# Trying substitutions in a minibinder against a Bacillales group-specific protein

The target is a group-specific protein from Bacillales, possibly one domain of it.

Target sequence: MFDIKIDERKIEELFLKELRKRLDQIEQRKTFWDMKELCKQTSMSENTIKEKFFYDERFPKYKIGGKWYFPVLEAESFLLMWIKEQ

Starting binder: SNNDKKESKKLIKRLTKMIAITEKEIVVAEKKYEKAFAAFLKASEAGKSKKKKKAAKKKQKINHKRFIRLLKLQAILELLKAKLAVVIANQ

Structure prediction before any mutation:
């Protein structure tokens, strides 16, 4: 009664749909956050960020042309580690 | 049935191989991203002249391409692992 081929086709359809969705979302990703985006991503004010982790030596930050930029992969990795320490 | 079990084992073997290949590609992509990121930082520190800013922008375009490639490979790996888990659970 239950058809395994139908289930496998549904699984494949869901896999491909989810993959396409994630790939499309990734095309929109930025390599760096600026301070405004860091505030948005953390749901913290700039003052809170400066109080909590901005001056932590492990926090990846770079001043380019007078503005702070945060490499996204490294910043996300730091934040996951940092939050577990709190 | 024996045929269903045989087809499931073939799919599991294929997914396992695709995962291993993707993991190796991620290692290469990580190194390429790291090199492109370092090249961008070096170019951005070289100065503020129009010529040096243009060179830094070129390096950032490469860095962005490497970043996007790495993220796509990581997403592919995650979804392959999720599919494998579903296939194993339905065995």
């Amino acid at each position: 009664m239950f058809d395994i081929k139908i289930d496998e086709r549904k699984i494949e359809e869901l896999f491909l749909k989810e993959l396409r969705k994630r790939l499309d979302q990734i095309e929109q990703r930025k390599t760096f956050w600026d301070m405004k985006e860091l505030c948005k991503q953390t749901s913290m004010s700039e003052n809170t960020i400066k109080e909590k982790f901005f001056y932590d030596e492990r926090f990846p930050k770079y001043k380019i042309g007078g503005k702070w930029y945060f490499p996204v992969l490294e910043a996300e990795s730091f934040l996951l580690m940092w939050i577990k320490e709190q | 049935s024996n045929n269903d079990k045989k087809e499931s084992k073939k799919l599991i073997k294929r997914l396992t191989k695709m995962i291993a290949i993707t993991e190796k590609e991620i290692v290469v992509a990580e190194k390429k991203y790291e090199k492109a990121f370092a090249a961008f930082l070096k170019a951005s520190e070289a100065g503020k002249s129009k010529k040096k800013k243009k060179a830094a922008k070129k390096k950032q375009k490469i860095n962005h391409k490497r970043f996007i490639r790495l993220l796509k490979l990581q997403a592919i790996l995650e979804l392959l692992k999720a599919k494998l888990a579903v296939v194993i659970a339905n065995q």

All structures and binding effects here are computed predictions, not measurements.

## 1. Position 44

The first design changes binder serine 44 to alanine, at a site in the first helix that grazes target Ile64. Predicted binding is preserved. Alanine makes the same light contact, suggesting that the hydroxyl adds little. The starting binder stays in place.

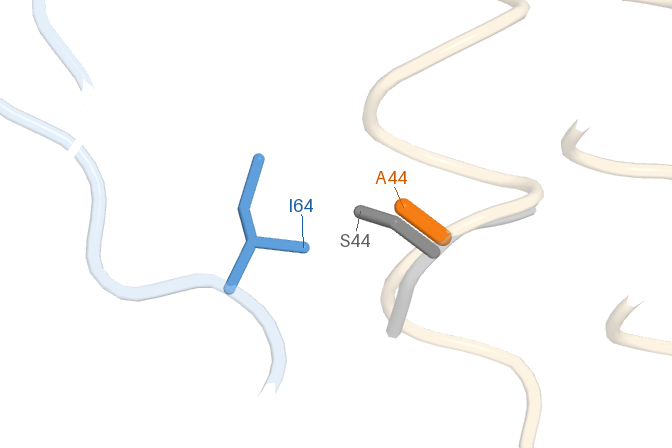
Serine 44 to alanine beside target Ile64, with the old side chain gray, the new one orange and target residues blue. Only one of the repeated predictions is pictured each time, with dashes for its possible hydrogen bonds; the text goes by what most predictions agree on, which may be fewer bonds.

## 2. Positions 37, 67 and 71

This design combines phenylalanine 37 to valine, phenylalanine 67 to threonine and leucine 71 to isoleucine. Phe37 rests on target Phe32, Tyr62 and Pro71. In the second helix, Phe67 covers target Arg29 through Thr31, Val72 and Leu73, while Leu71 meets target Ile26, Arg29 and Leu73.

Predicted recognition is far poorer than in the starting binder. Val37 only brushes target Glu74, and both Thr67 and Ile71 lose target Arg29. Thinner packing may be responsible, but no substitution can be singled out.

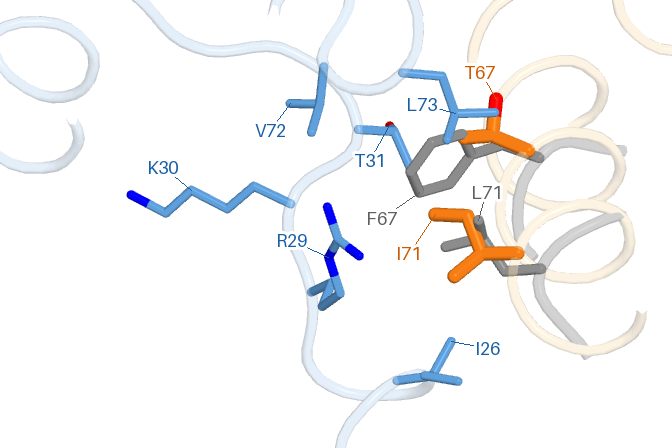
Phenylalanine 67 to threonine and leucine 71 to isoleucine, near target Ile26, Arg29, Thr31 and Leu73.

## 3. Positions 34, 67 and 83

Next come glutamate 34 to lysine, phenylalanine 67 to glycine and lysine 83 to tyrosine. Glu34 has no lasting target contact, and Phe67 covers the patch around target Thr31. Lys83 forms a salt bridge with target Glu12 and lies against Phe15.

With these introduced, predicted binding improves, and all three are carried forward. Tyr83 packs against target Ile11, Glu12 and Phe15, Lys34 stays clear, and Gly67 makes only glancing contact. Binder Ser8 gains a hydrogen bond to target Glu8, and binder Asn90 reaches target Ile11. An aromatic ring plausibly suits the surface at Ile11 and Phe15, though the gain belongs to the set.

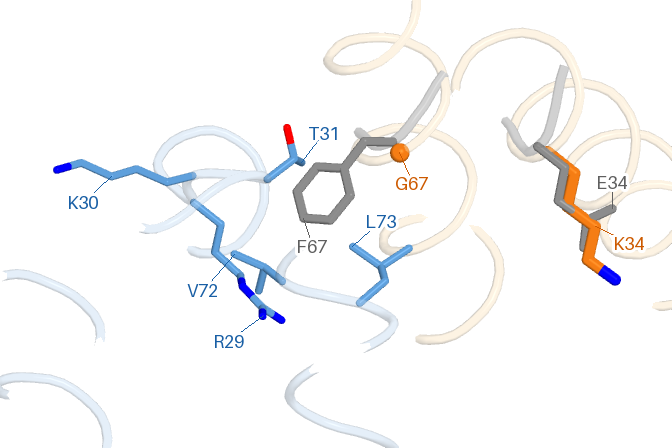
Phenylalanine 67 to glycine and glutamate 34 to lysine, with target Arg29, Thr31 and Leu73.

## 4. Position 90

The substitution is asparagine 90 to alanine. Asn90 touches target Lys5, Ile6 and Ile11 and hydrogen-bonds to the Ile6 backbone. Predicted affinity is similar to that of the best design so far, so asparagine stays. Alanine keeps only target Ile6, suggesting that the other contacts at this helix end are dispensable.

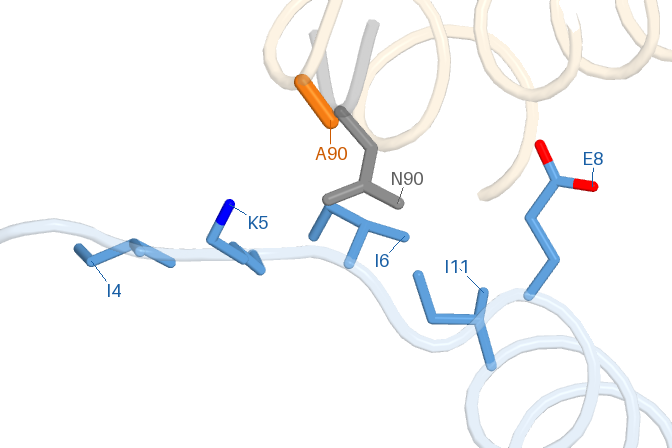
Asparagine 90 to alanine near target Lys5, Ile6 and Ile11.

## 5. Positions 33, 41 and 78

Here the substitutions are tyrosine 33 to tryptophan, leucine 41 to methionine and glutamate 78 to arginine. Tyr33 lies on target Leu73 and Glu74, hydrogen-bonding to the latter. Leu41 touches target Tyr62, and Glu78 pairs with target Arg22.

The modelled bond with the target is much weaker than in the best design so far. Trp33 and Met41 keep their neighbors, but the hydrogen bond disappears, and Arg78 puts a positive charge beside target Arg22. Repulsion and the lost polar contacts may all contribute.

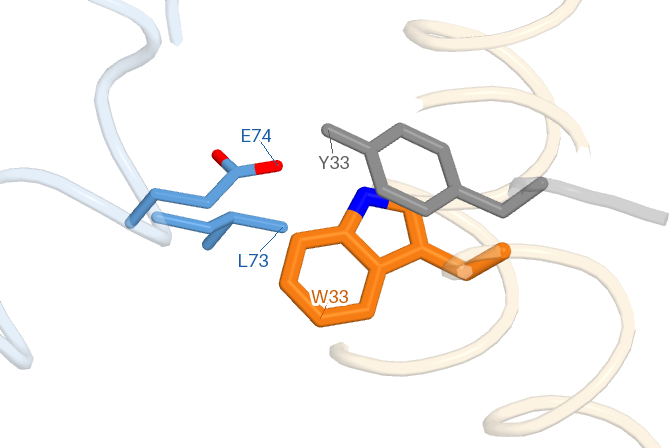
Tyrosine 33 to tryptophan beside target Leu73 and Glu74.

## 6. Positions 11, 37 and 48

This design takes leucine 11 to aspartate, phenylalanine 37 to histidine and lysine 48 to leucine. Leu11 and the loop residue Lys48 skim target Glu8 and Gly65, respectively, while Phe37 sits on target Phe32, Tyr62 and Pro71.

Predicted affinity declines steeply. The binder cannot be placed reliably, so its new contacts are unknown. Polar histidine may suit that hydrophobic patch poorly, but its effect is not isolated.

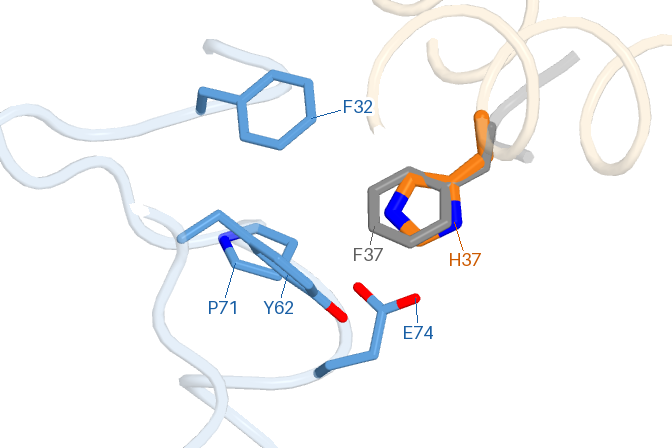
Phenylalanine 37 to histidine, with target Phe32, Tyr62 and Pro71.

## 7. Position 11

Now the only change is leucine 11 to glutamate, at the fringe near target Glu8. Predicted binding is preserved, and leucine is retained. Glutamate also just skims target Glu8. Since an acid is tolerated here, the charge of Asp11 seems an unlikely explanation for design 6.

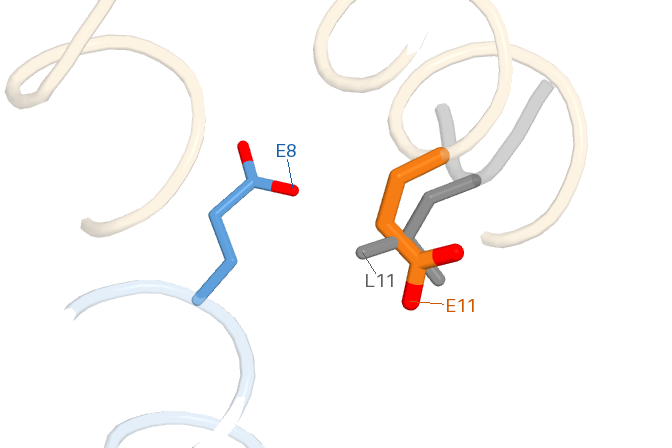
Leucine 11 to glutamate near target Glu8.

## 8. Positions 14, 68 and 83

The substitutions are arginine 14 to glutamate, isoleucine 68 to valine and tyrosine 83 to phenylalanine. Arg14 grazes target Glu12, Ile68 packs against target Ile26, Arg29 and Thr31, and Tyr83 covers target Ile11, Glu12 and Phe15.

Predicted recognition is far poorer than in the best design so far. Phe83 keeps the same partners, Glu14 has none, and Val68 only brushes target Ile26 and Glu27. Lost packing at 68 is a plausible cause, though the charge reversal or missing hydroxyl could also matter.

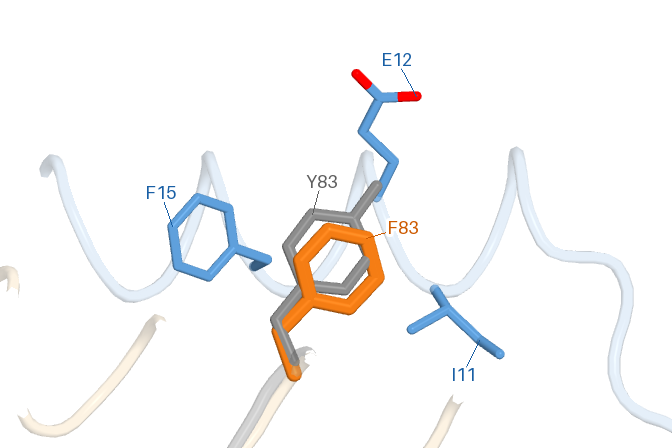
Tyrosine 83 to phenylalanine against target Ile11, Glu12 and Phe15.

## 9. Position 83

This design changes tyrosine 83 to glutamate, replacing the ring that covers target Ile11, Glu12 and Phe15. With this substitution, predicted binding declines. Glu83 keeps only Phe15, binder Leu80 loses that same partner, and binder Ser8 loses its hydrogen bond. An acid probably covers the patch less well and sits unfavorably near target Glu12.

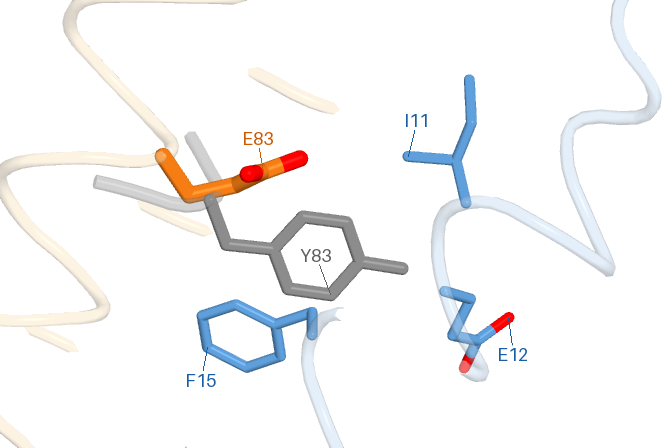
Tyrosine 83 to glutamate beside target Ile11, Glu12 and Phe15.

## 10. Positions 33, 78 and 83

Tyrosine 33 to phenylalanine and glutamate 78 to tyrosine are joined by tyrosine 83 to tryptophan. The old residues supply the hydrogen bond to target Glu74, the salt bridge to target Arg22 and the packing around target Phe15.

Predicted affinity is much lower than for the best design so far. Phe33 and Tyr78 make only faint contact, and both Trp83 and binder Asn90 lose target Ile11. As in design 5, the two polar links vanish together, hinting that at least one matters.

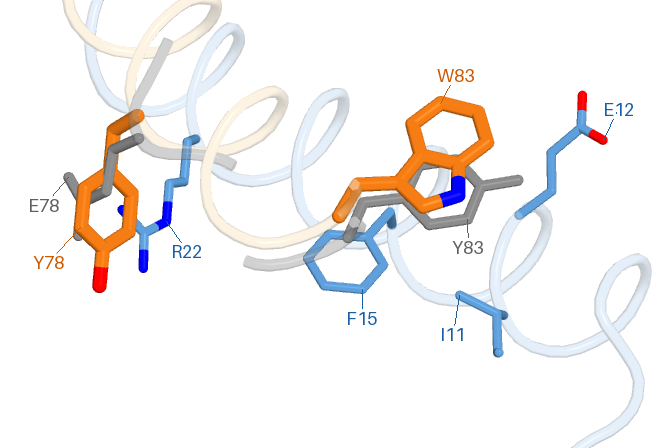
Tyrosine 83 to tryptophan and glutamate 78 to tyrosine, with target Ile11, Glu12, Phe15 and Arg22.

## 11. Positions 20, 62 and 64

This design makes alanine 20 to glutamate, isoleucine 62 to lysine and histidine 64 to leucine. Only His64 has a steady partner, packing against target Thr31 and hydrogen-bonding to it.

The computed bond with the target is far weaker. Leu64 keeps the packing without the hydrogen bond, while binder Phe37 slips off target Phe32 and Tyr62, and binder Phe40 leaves target Ile64. Glu20 and Lys62 stay clear of the target but might disturb the binder's own fold.

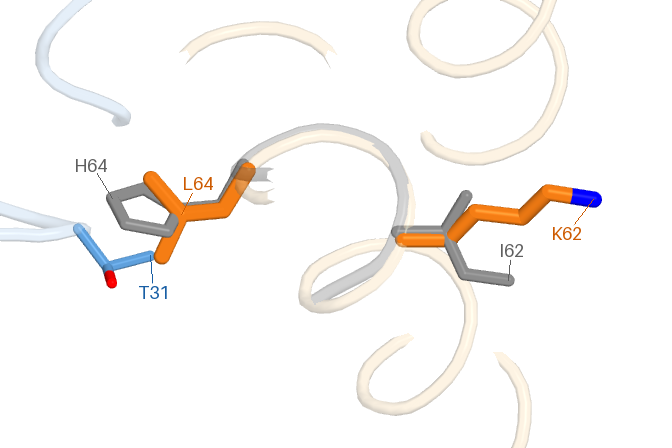
Histidine 64 to leucine and isoleucine 62 to lysine, with target Thr31 and the old binder laid onto the new pose.

## 12. Position 8

The substitution is serine 8 to glycine, at a residue hydrogen-bonded to target Glu8. Predicted affinity holds steady, and serine is kept. Glycine barely reaches the target, so this peripheral hydrogen bond appears to contribute little.

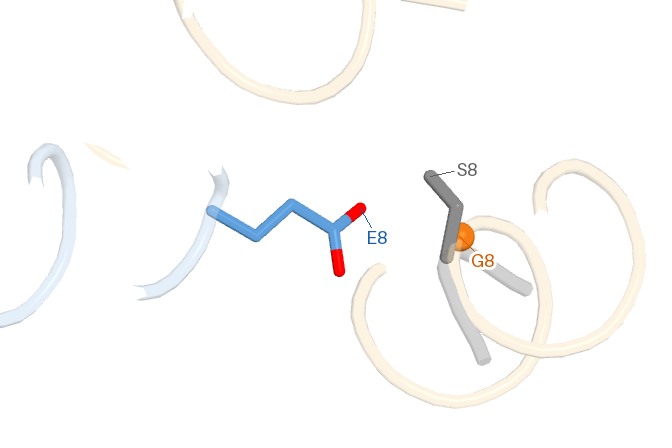
Serine 8 to glycine near target Glu8.

## 13. Position 71

Leucine 71 to histidine alters a residue nestled among target Ile26, Arg29 and Leu73. Predicted binding is greatly diminished. Histidine keeps those neighbors and even hydrogen-bonds to Arg29, while binder Ile68 loses target Thr31. The new bond probably cannot repay the cost of placing a polar ring in a site shaped for leucine.

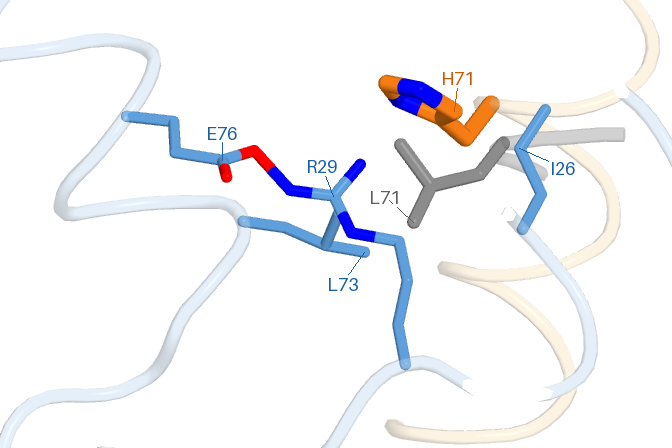
Leucine 71 to histidine among target Ile26, Arg29 and Leu73.

## 14. Positions 7, 11 and 76

Here glutamate 7 to arginine accompanies leucine 11 to glycine and isoleucine 76 to glutamate. Glu7 and Leu11 graze target Glu8, and Ile76 grazes target Leu19 and Leu23.

Predicted recognition is about equal to that of the best design so far, and none is adopted. Arg7 and Gly11 have no lasting contact, while Glu76 lies against target Leu19. These marginal positions appear tolerant.

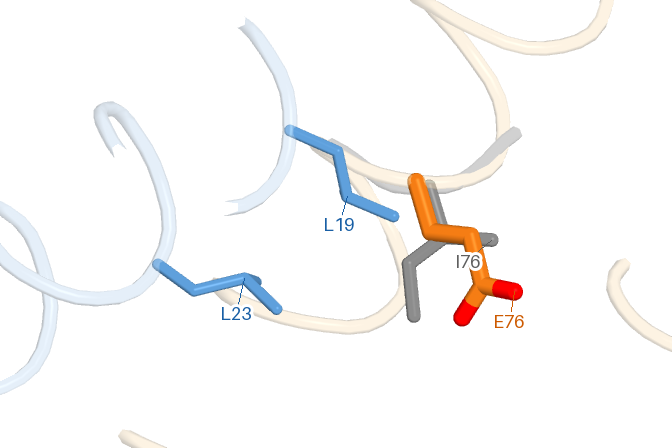
Isoleucine 76 to glutamate near target Leu19 and Leu23.

## 15. Position 37

This design changes phenylalanine 37 to methionine, where the ring meets target Phe32, Tyr62 and Pro71. With methionine introduced, predicted binding improves, and this becomes the best design so far. Met37 packs only against target Phe32, so the contacts do not explain the gain. A long, flexible hydrophobic chain may settle more comfortably here.

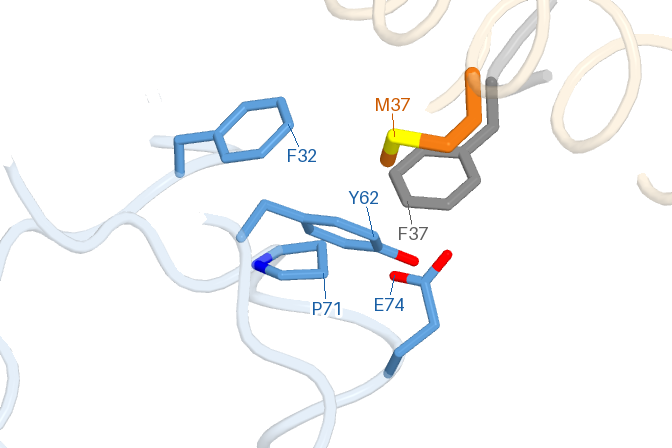
Phenylalanine 37 to methionine, with target Phe32, Tyr62 and Pro71.

## 16. Position 71

Leucine 71 to glycine removes the side chain lying among target Ile26, Arg29 and Leu73. Predicted affinity is much lower than for the best design so far. Glycine hardly reaches Ile26 and Leu73, probably leaving a gap and loosening the helix. Together with the histidine result, this suggests that the site needs both bulk and hydrophobicity.

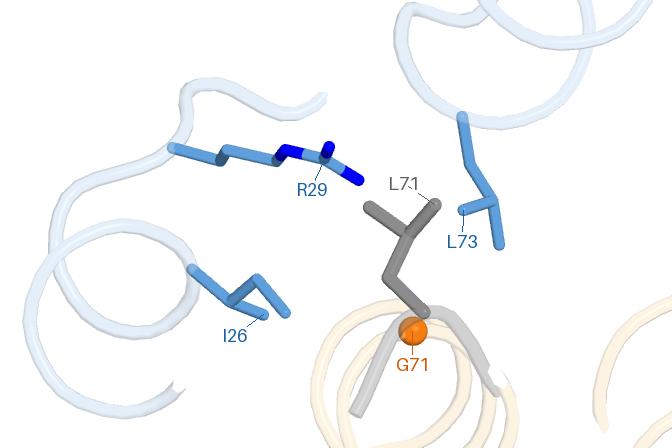
Leucine 71 to glycine beside target Ile26, Arg29 and Leu73.

## 17. Positions 72, 79 and 83

The substitutions are lysine 72 to aspartate, leucine 79 to aspartate and tyrosine 83 to glycine. Lys72 lies along target Leu23 and Ile26 and forms a salt bridge with Glu27. Leu79 touches target Phe15, Glu18, Leu19 and Arg22, and Tyr83 covers target Ile11, Glu12 and Phe15.

The predicted bond is far weaker, and no dependable binding position emerges. Stripping hydrophobic cover while adding acids near target glutamates is a likely cause, though the individual effects are unresolved.

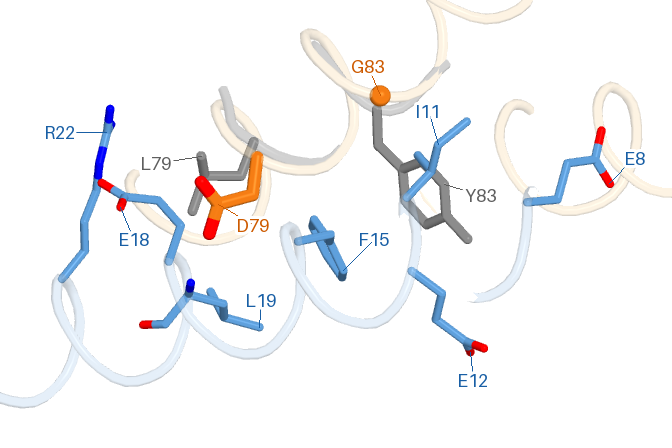
Leucine 79 to aspartate and tyrosine 83 to glycine, with target Ile11, Phe15, Glu18 and Leu19 and the variant laid onto the earlier design's pose.

## What the predictions favor

Design 15 is the best overall, carrying glutamate 34 to lysine, phenylalanine 37 to methionine, phenylalanine 67 to glycine and lysine 83 to tyrosine. It is predicted to bind far better than the starting binder, with a confidently modelled interface.

Final binder: SNNDKKESKKLIKRLTKMIAITEKEIVVAEKKYKKAMAAFLKASEAGKSKKKKKAAKKKQKINHKRGIRLLKLQAILELLKAYLAVVIANQ

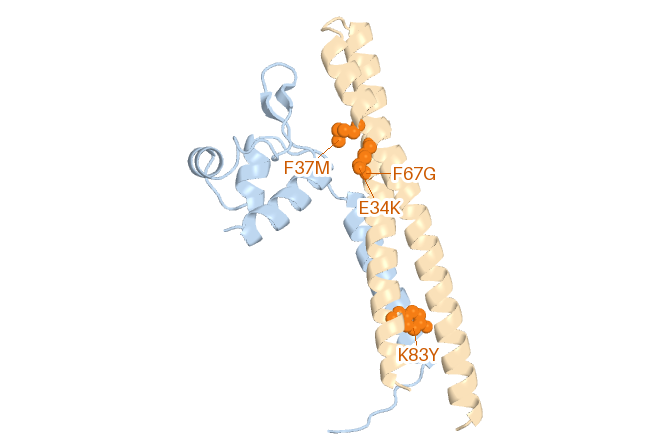
The final complex, with the target pale blue, the binder pale orange and side chains that differ from the start as orange spheres.

Single substitutions give the clearest guidance. The predictions favor leucine at binder position 71 against target Ile26 and Leu73, methionine at 37 against target Phe32, and tyrosine over glutamate at 83 against target Ile11 and Phe15.

With less certainty, because they were only changed in groups, the predictions favor keeping hydrophobic binder Ile68 and Leu79. The same holds for the polar pairs: binder Tyr33 with target Glu74, binder His64 with target Thr31, binder Lys72 with target Glu27, and binder Glu78 with target Arg22. Binder positions 7, 8, 11, 44, 76 and 90 tolerate the changes tried, and 67 needs no large ring.

The predictions argue against shrinking binder position 71 or making it polar, putting an acid at 83, and placing like charges together across the central interface.